# Reading a nanobody interface on STH1710

A tyrosine, with its broad aromatic ring, sits among the helices that form this binding site on UPF0342 protein STH1710 from Bacillota. The binder is a nanobody, numbered sequentially along its chain rather than by an antibody scheme. All structures and outcomes here are computed, not measured.

Target sequence: MYDHAHSLARALKESQEYKSFQAAREKIKGKPAAEQMIADFHKRQMELQAEVLQGKELTQEQKEGLERLYNVLIQDLDIRDYLMAEQRLGTLLSDVYKIIGEAVDVDLPFTK

Starting nanobody: QVQLVESGGGLVQPGGSLRLSCAASGFTISSYVVNWYRQVPGQGLEWVTSILTSGATHYADSVKGRFTVSRDNPKSTVSLQMNSLKPEDTGVYYCMANDLVLTPDYHWGQGTQVTVSS

In silico complex, binder last:
Amino acid sequence: MYDHAHSLARALKESQEYKSFQAAREKIKGKPAAEQMIADFHKRQMELQAEVLQGKELTQEQKEGLERLYNVLIQDLDIRDYLMAEQRLGTLLSDVYKIIGEAVDVDLPFTK
Amino acid sequence: QVQLVESGGGLVQPGGSLRLSCAASGFTISSYVVNWYRQVPGQGLEWVTSILTSGATHYADSVKGRFTVSRDNPKSTVSLQMNSLKPEDTGVYYCMANDLVLTPDYHWGQGTQVTVSS
């Protein structure tokens, strides 16, 4: 089992999605203003995600505020490349988790 | 029951035009950022354009000035007008809808083929 998990991890590291993300991250590395803007965006995302997990419905103003921040970020080429690469990698990871979840028809308390 | 379906692909000569459509069902498209990606032969997915819920648009440098993205929320569609097509625009075009809060929960279409060849 763990041999296959390590093989999957190696395959993920060899993926175009991961390589593109790493390349985009290297362009951001050493640019504190860009790194801070990305971090602030992710922090705001996590704050809103936490409200949703608490059962709250987000207001239209909260959604629009996050989108306004996103709109500013993607005007910068390097930040845009980073966020787009992050979305592609996120899709790959989500697909992998979905394949695993569909194959394993066992409801364990820690896999949720 | 969440679906995105692309249409409008086809074969066109260099310099020609195509209009792609992305139709959403089972969810409210107006609440989503909608993106177009393309799979170029021998390469990974390339981001092409995004249209935000506000209607703001962004384009990759390779298509800026030639492609125009638009949304029609009452019809639950997003369109990509592609003008002055080049052979390098050949690929499978995918629409993708994402909610900026609910990542990584993305909705992808199955793709439509665009071929630019003389």

Each candidate makes replacements in the parent sequence, the best nanobody so far, and is compared with it.

## Candidate 1

Do valine 101 to isoleucine and tyrosine 106 to glutamate, both in CDR3, make binding more or less avid? More avid, by prediction, and both enter the parent sequence.

Ile101 keeps valine's contacts with target Leu48, Gln49 and Leu58 and also reaches Lys63 and Leu66. Glu106 hydrogen-bonds to target Gln87 and Thr91, where tyrosine only packed. Either replacement could be responsible.

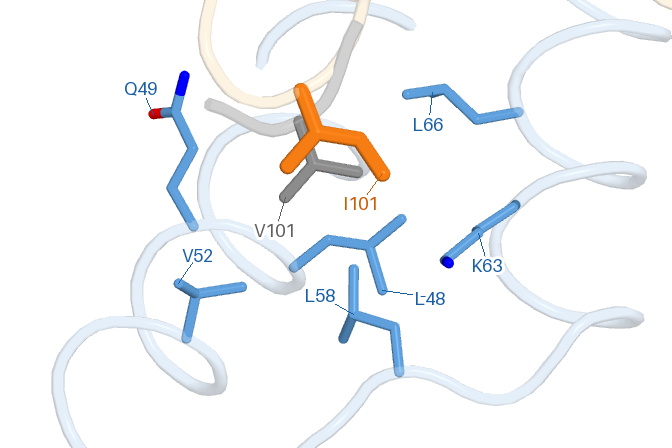
Valine 101 to isoleucine near target Leu48, Leu58 and Leu66, with the old side chain gray, the new orange and the target blue. The close-ups each come from a single predicted structure, whose polar contacts are dashed; the description keeps to bonds found in a majority of the models.

## Candidate 2

What is the effect of leucine 52 to arginine, in CDR2, with glutamate 106 to histidine? Very unfavourable in the model, so the parent stands.

No reliable binding arrangement emerges. Leu52 had rested against target Glu67, Tyr70 and Asn71; burying a charge there may be costly, as may losing Glu106's hydrogen bonds.

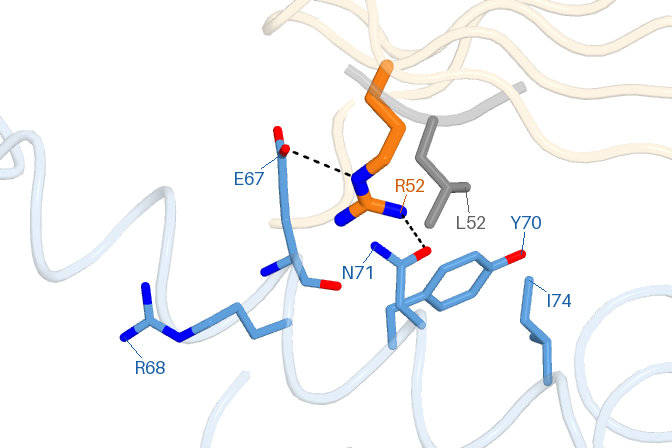
Leucine 52 to arginine near target Glu67, Tyr70 and Asn71.

## Candidate 3

Do valine 33 to asparagine, in CDR1, and glutamate 106 to serine weaken the binder? Yes, predicted binding is much weaker, and neither is kept.

Asn33, like valine, only grazes target Glu67. Ser106 seems too short to preserve the hydrogen bonds to target Gln87 and Thr91.

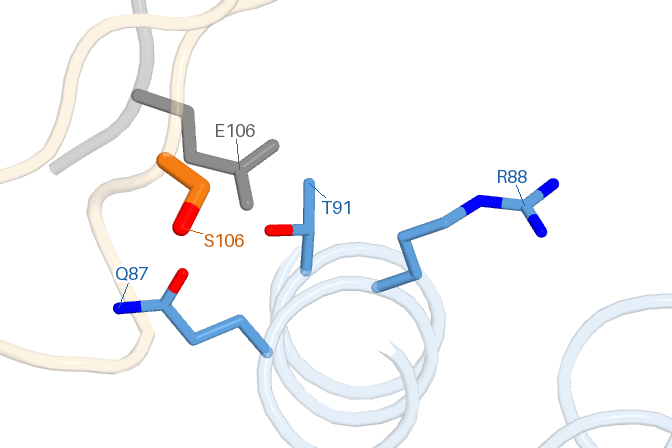
Glutamate 106 to serine near target Gln87, Arg88 and Thr91.

## Candidate 4

Does valine 33 to isoleucine raise or lower avidity? Predicted avidity rises, and the parent gains Ile33.

One extra carbon lets this residue pack against target Tyr70, plausibly filling a hydrophobic gap. Elsewhere, binder Leu100 meets target Leu66, and Glu106 forms a salt bridge with target Arg88.

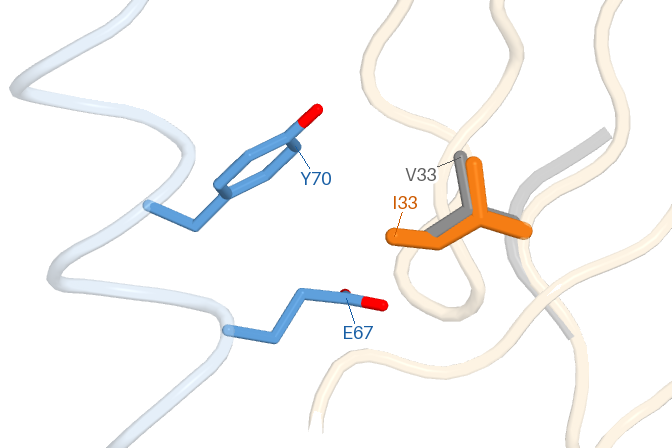
Valine 33 to isoleucine near target Glu67 and Tyr70.

## Candidate 5

How do serine 54 to isoleucine, in CDR2, and threonine 103 to alanine, in CDR3, affect binding? Computed binding is about the same, so the parent stays.

Ile54 retains the backbone hydrogen bond to target Glu67 and adds packing on Glu64, Glu67 and Arg68, without evident benefit. Binder residue 103 remains marginal to the interface.

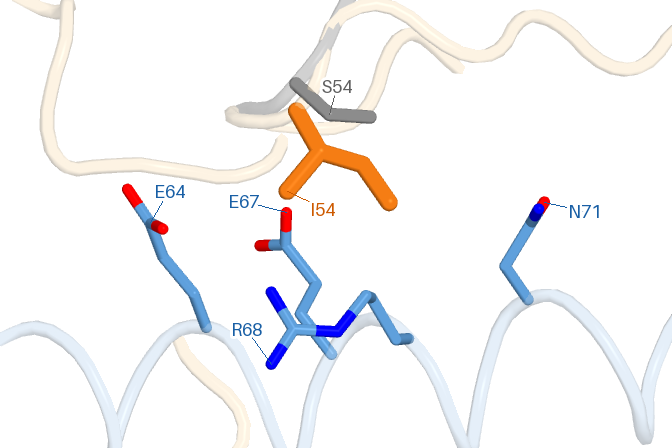
Serine 54 to isoleucine near target Glu64, Glu67 and Arg68.

## Candidate 6

Is the binder weaker with leucine 52 to isoleucine and isoleucine 101 to leucine? Yes, far weaker in the model; both are dropped.

Ile52 keeps target Asn71 but loses Glu67. Leu101 merely brushes the patch around target Leu48 and Leu58 and loses its backbone hydrogen bond to Gln49. Both replacements preserve size, suggesting that branching matters.

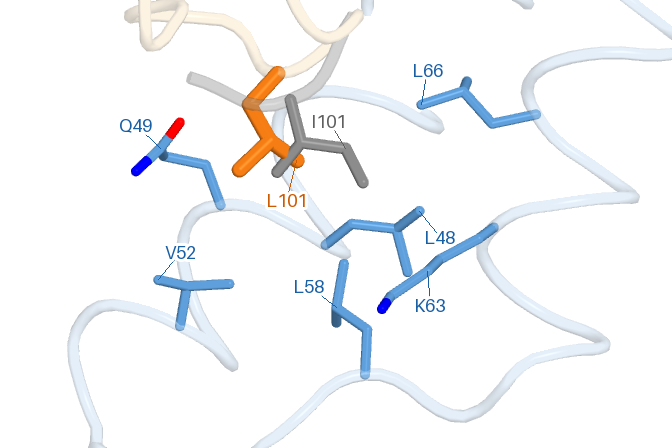
Isoleucine 101 to leucine near target Leu48, Gln49 and Leu58.

## Candidate 7

Do isoleucine 101 to leucine and glutamate 106 to lysine give more or less avid binding? Much less avid, by prediction, leaving the parent unchanged.

Leu101 again sits loosely. Lys106 hydrogen-bonds to target Thr91 and the Gln87 backbone, but its positive charge cannot sustain the salt bridge with Arg88.

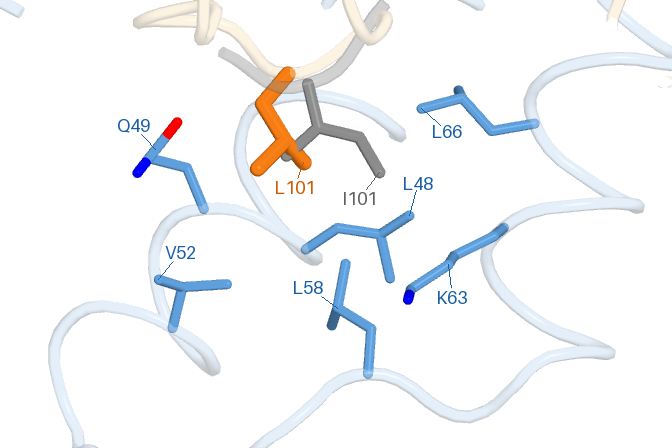
Isoleucine 101 to leucine near target Leu48, Leu58 and Leu66.

## Candidate 8

What is the effect of threonine 53 to valine, in CDR2, with proline 104 to leucine, in CDR3? Roughly neutral, as modelled; neither is retained.

Val53 loses threonine's side-chain hydrogen bond to target Glu67, but binder Ser54 gains one, perhaps compensating. Leu104 keeps proline's contact with target Ser94 and gives up Thr91.

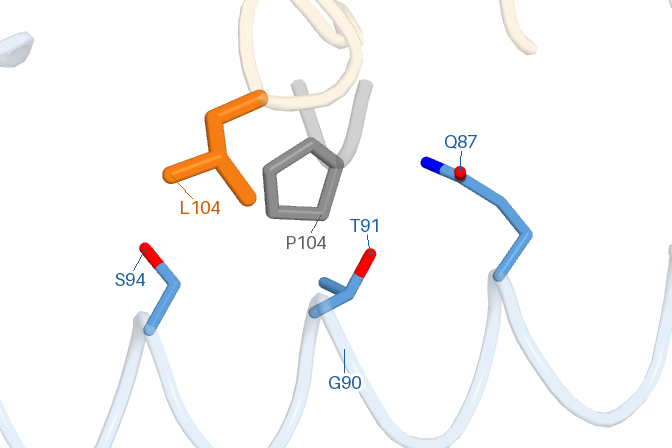
Proline 104 to leucine near target Thr91 and Ser94.

## Candidate 9

Do serine 54 to aspartate and aspartate 105 to asparagine weaken the binder? Yes, weaker binding is predicted, and the parent remains.

Asp54 loses the backbone hydrogen bond to target Glu67 and brings a like charge close to it, the likelier cause. Binder residue 105, in CDR3, makes no lasting contact either way.

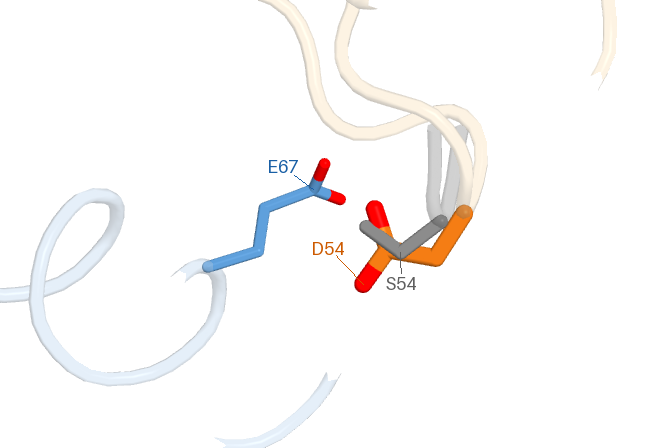
Serine 54 to aspartate near target Glu67.

## Candidate 10

Do isoleucine 33 to lysine and glutamate 106 to asparagine raise or lower avidity? Predicted avidity falls sharply, so both are discarded.

The model finds no dependable placement. The pair removes both the hydrophobic partner of target Tyr70 and the charge that paired with target Arg88; either might matter.

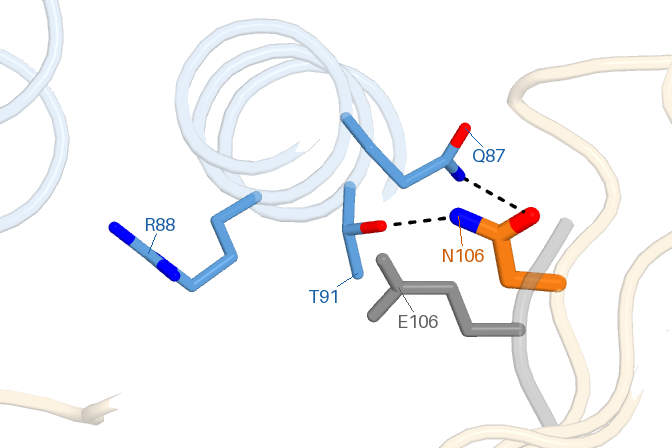
Glutamate 106 to asparagine near target Gln87, Arg88 and Thr91.

## Candidate 11

How do asparagine 98 to phenylalanine and threonine 103 to valine, both in CDR3, affect binding? Favourably: computed binding improves, and both join the parent.

Phe98 packs against target Gln87, which asparagine hardly reached. Val103, like threonine, only skims target Gln45, Gln49 and Gln87. The ring is the more visible explanation, though it is not tested alone.

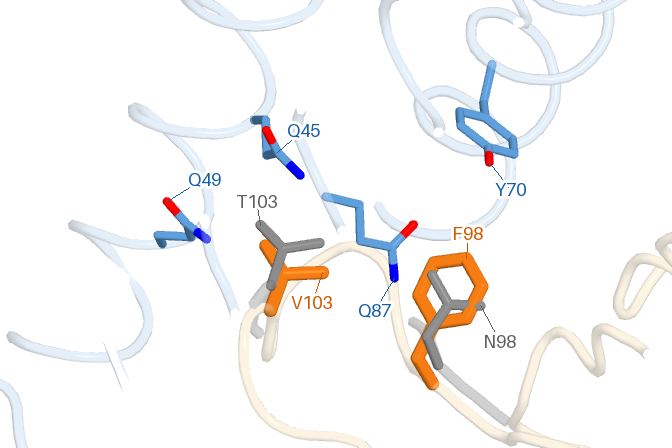
Asparagine 98 to phenylalanine and threonine 103 to valine near target Gln45, Gln49, Tyr70 and Gln87.

## Candidate 12

Does aspartate 105 to tyrosine make a weaker binder? Yes, in the model, so Asp105 stays.

Tyr105 hydrogen-bonds to the backbone of target Phe110, whereas aspartate just grazed target Lys98. A loose charge attraction may be lost, but the contacts do not clearly explain the decline.

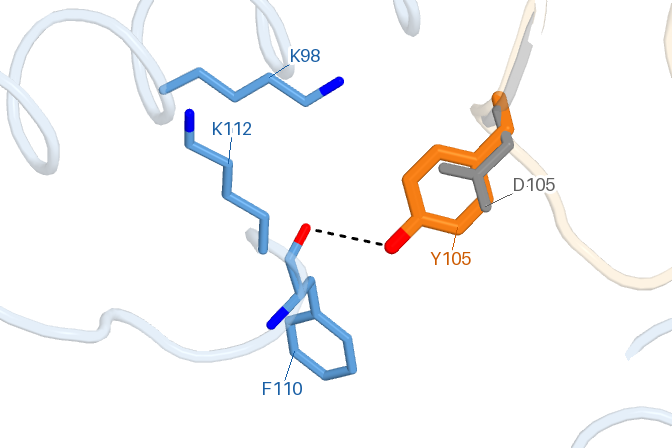
Aspartate 105 to tyrosine near target Lys98, Phe110 and Lys112.

## Candidate 13

Do leucine 100 to glutamate and isoleucine 101 to leucine make binding more or less avid? Far less avid, by prediction; the parent stands.

Leu100 had packed on target Leu66, Glu67 and Tyr70, with a backbone hydrogen bond to Gln45. Glu100 holds no stable contact, and Leu101 takes over those partners, abandoning its own. The loop apparently shifts to keep the charge out of a largely hydrophobic spot.

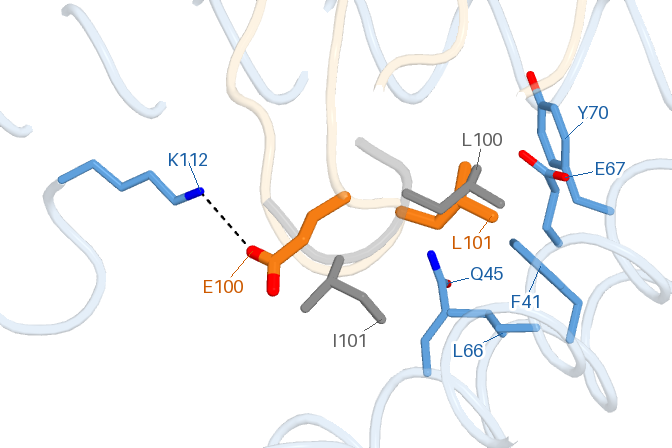
Leucine 100 to glutamate and isoleucine 101 to leucine near target Phe41, Leu66 and Tyr70, with the old binder laid onto the new pose.

## Candidate 14

What is the effect of phenylalanine 98 to lysine with glutamate 106 to tyrosine? Predicted binding suffers greatly, and neither is kept.

Lys98 trades packing on target Gln87 for a hydrogen bond. Tyr106 still touches target Thr91 but loses glutamate's hydrogen bonds and its salt bridge with Arg88, probably a substantial cost.

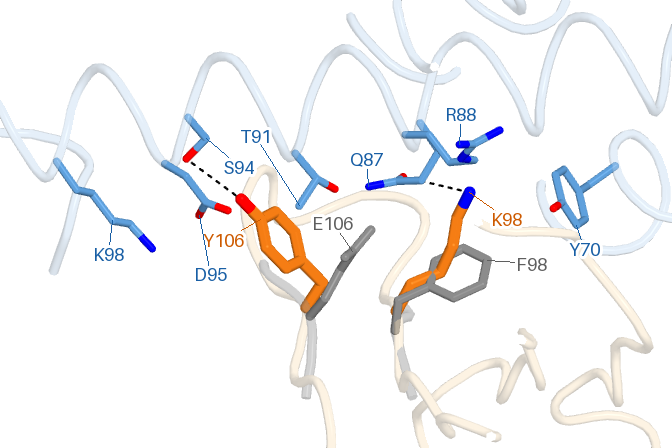
Phenylalanine 98 to lysine and glutamate 106 to tyrosine near target Gln87, Arg88 and Thr91.

## Candidate 15

Does isoleucine 33 to phenylalanine weaken the binder? Yes, markedly in the model, so Ile33 remains.

Phe33 keeps target Tyr70 and adds Glu67, but binder Thr53 and Leu100 stop packing on Glu67. The ring seems to crowd a space that isoleucine fits.

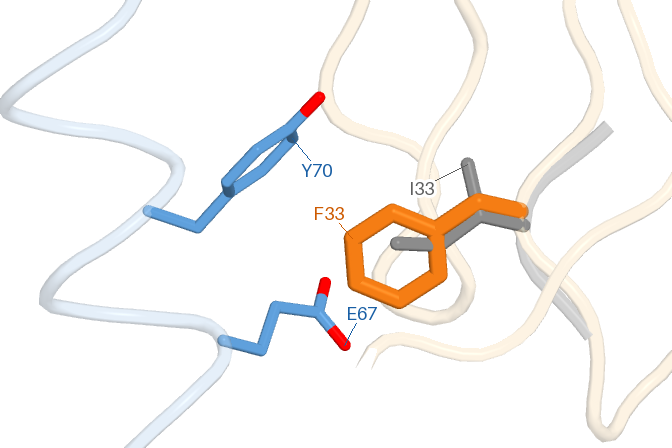
Isoleucine 33 to phenylalanine near target Glu67 and Tyr70.

## Candidate 16

Do threonine 53 to aspartate and serine 54 to arginine raise or lower avidity? Computed avidity drops steeply; both are dropped.

Arg54 gains a salt bridge with target Glu67 and packs on Glu64. Asp53, however, exchanges a side-chain hydrogen bond to Glu67 for a like charge beside it. Repulsion may outweigh the new bridge.

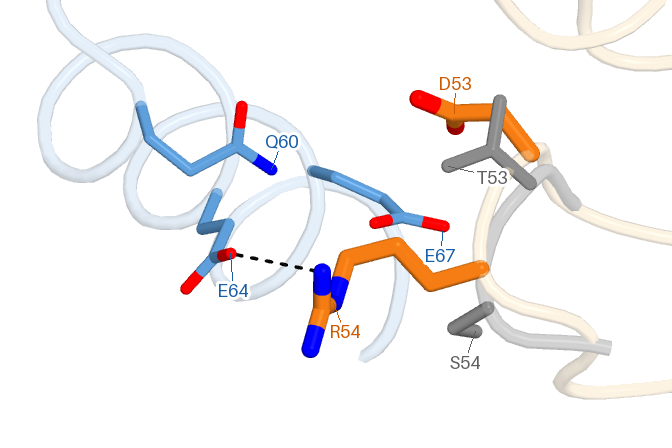
Threonine 53 to aspartate and serine 54 to arginine near target Glu64 and Glu67.

## Candidate 17

How does isoleucine 101 to tyrosine affect binding? Unfavourably, by prediction, so the parent keeps Ile101.

Tyr101 touches target Leu58, Lys63 and Leu66, but loses Leu48 and Gln49, including the backbone hydrogen bond. It is probably too bulky to seat as isoleucine does.

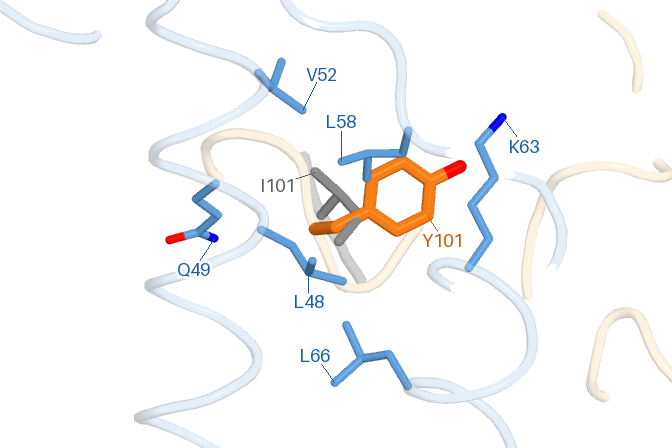
Isoleucine 101 to tyrosine near target Leu48, Gln49, Leu58 and Lys63.

## Candidate 18

Is the binder weaker with leucine 52 to phenylalanine? No, it is about equivalent in the model, and Leu52 stays.

Phe52 keeps target Glu67 and Asn71 and extends to Tyr70 and Ile74. There seems to be room for a ring, but no reward for it.

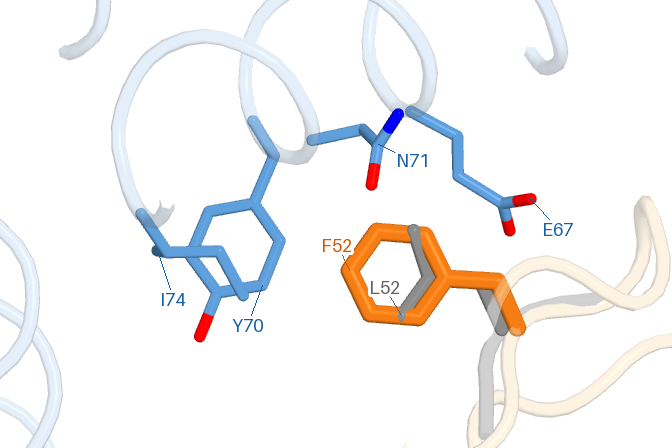
Leucine 52 to phenylalanine near target Tyr70, Asn71 and Ile74.

## Candidate 19

Do leucine 52 to lysine and aspartate 105 to tryptophan give more or less avid binding? Much less avid, by prediction; neither is retained.

No trustworthy arrangement is found. A charge replaces the leucine packed on target Glu67 and Asn71, and a large ring replaces the aspartate near target Lys98. Either could be disruptive.

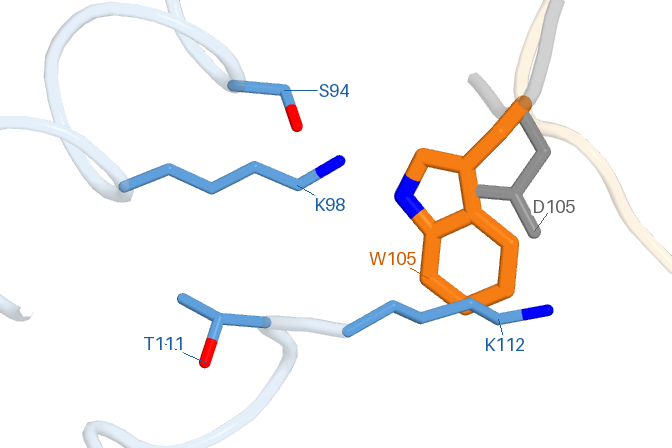
Aspartate 105 to tryptophan near target Ser94, Lys98 and Lys112, with the variant laid onto the earlier design's pose.

## The resulting design

Candidate 11 is best overall, carrying Ile33, Phe98, Ile101, Val103 and Glu106. Its interface is confidently modelled, and its predicted binding is far better than the starting nanobody's.

Final nanobody: QVQLVESGGGLVQPGGSLRLSCAASGFTISSYIVNWYRQVPGQGLEWVTSILTSGATHYADSVKGRFTVSRDNPKSTVSLQMNSLKPEDTGVYYCMAFDLILVPDEHWGQGTQVTVSS

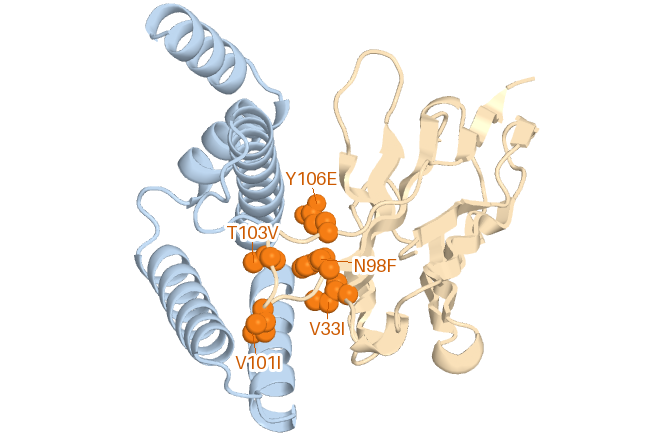
The final complex, with the target pale blue, the binder pale orange and side chains that differ from the start as orange spheres.

## What this target wants

The predictions favor closely fitted hydrophobic side chains: isoleucine at binder position 33 against target Tyr70, leucine at 100 against Leu66 and Tyr70, and isoleucine at 101 among Leu48, Leu58 and Leu66. Binder position 52 accepts leucine or phenylalanine, and phenylalanine at 98 appears to suit target Gln87.

They also favor glutamate at binder position 106, facing target Gln87, Arg88 and Thr91, though it is never varied alone. Uncharged residues at binder positions 53 and 54 suit the backbone hydrogen bonds to target Glu67. The framework's Tyr37, Trp47 and Trp108, untested here, cover target Arg80, Met84 and Arg88, while binder His58 meets Asn71 and Ile74.

In the binder, the predictions argue against aromatic rings at 33, 101 or 105 and, from paired replacements only, against leucine at 101, charges at 33, 52 or 100, and aspartate beside target Glu67. Added contacts alone do not ensure better predicted binding.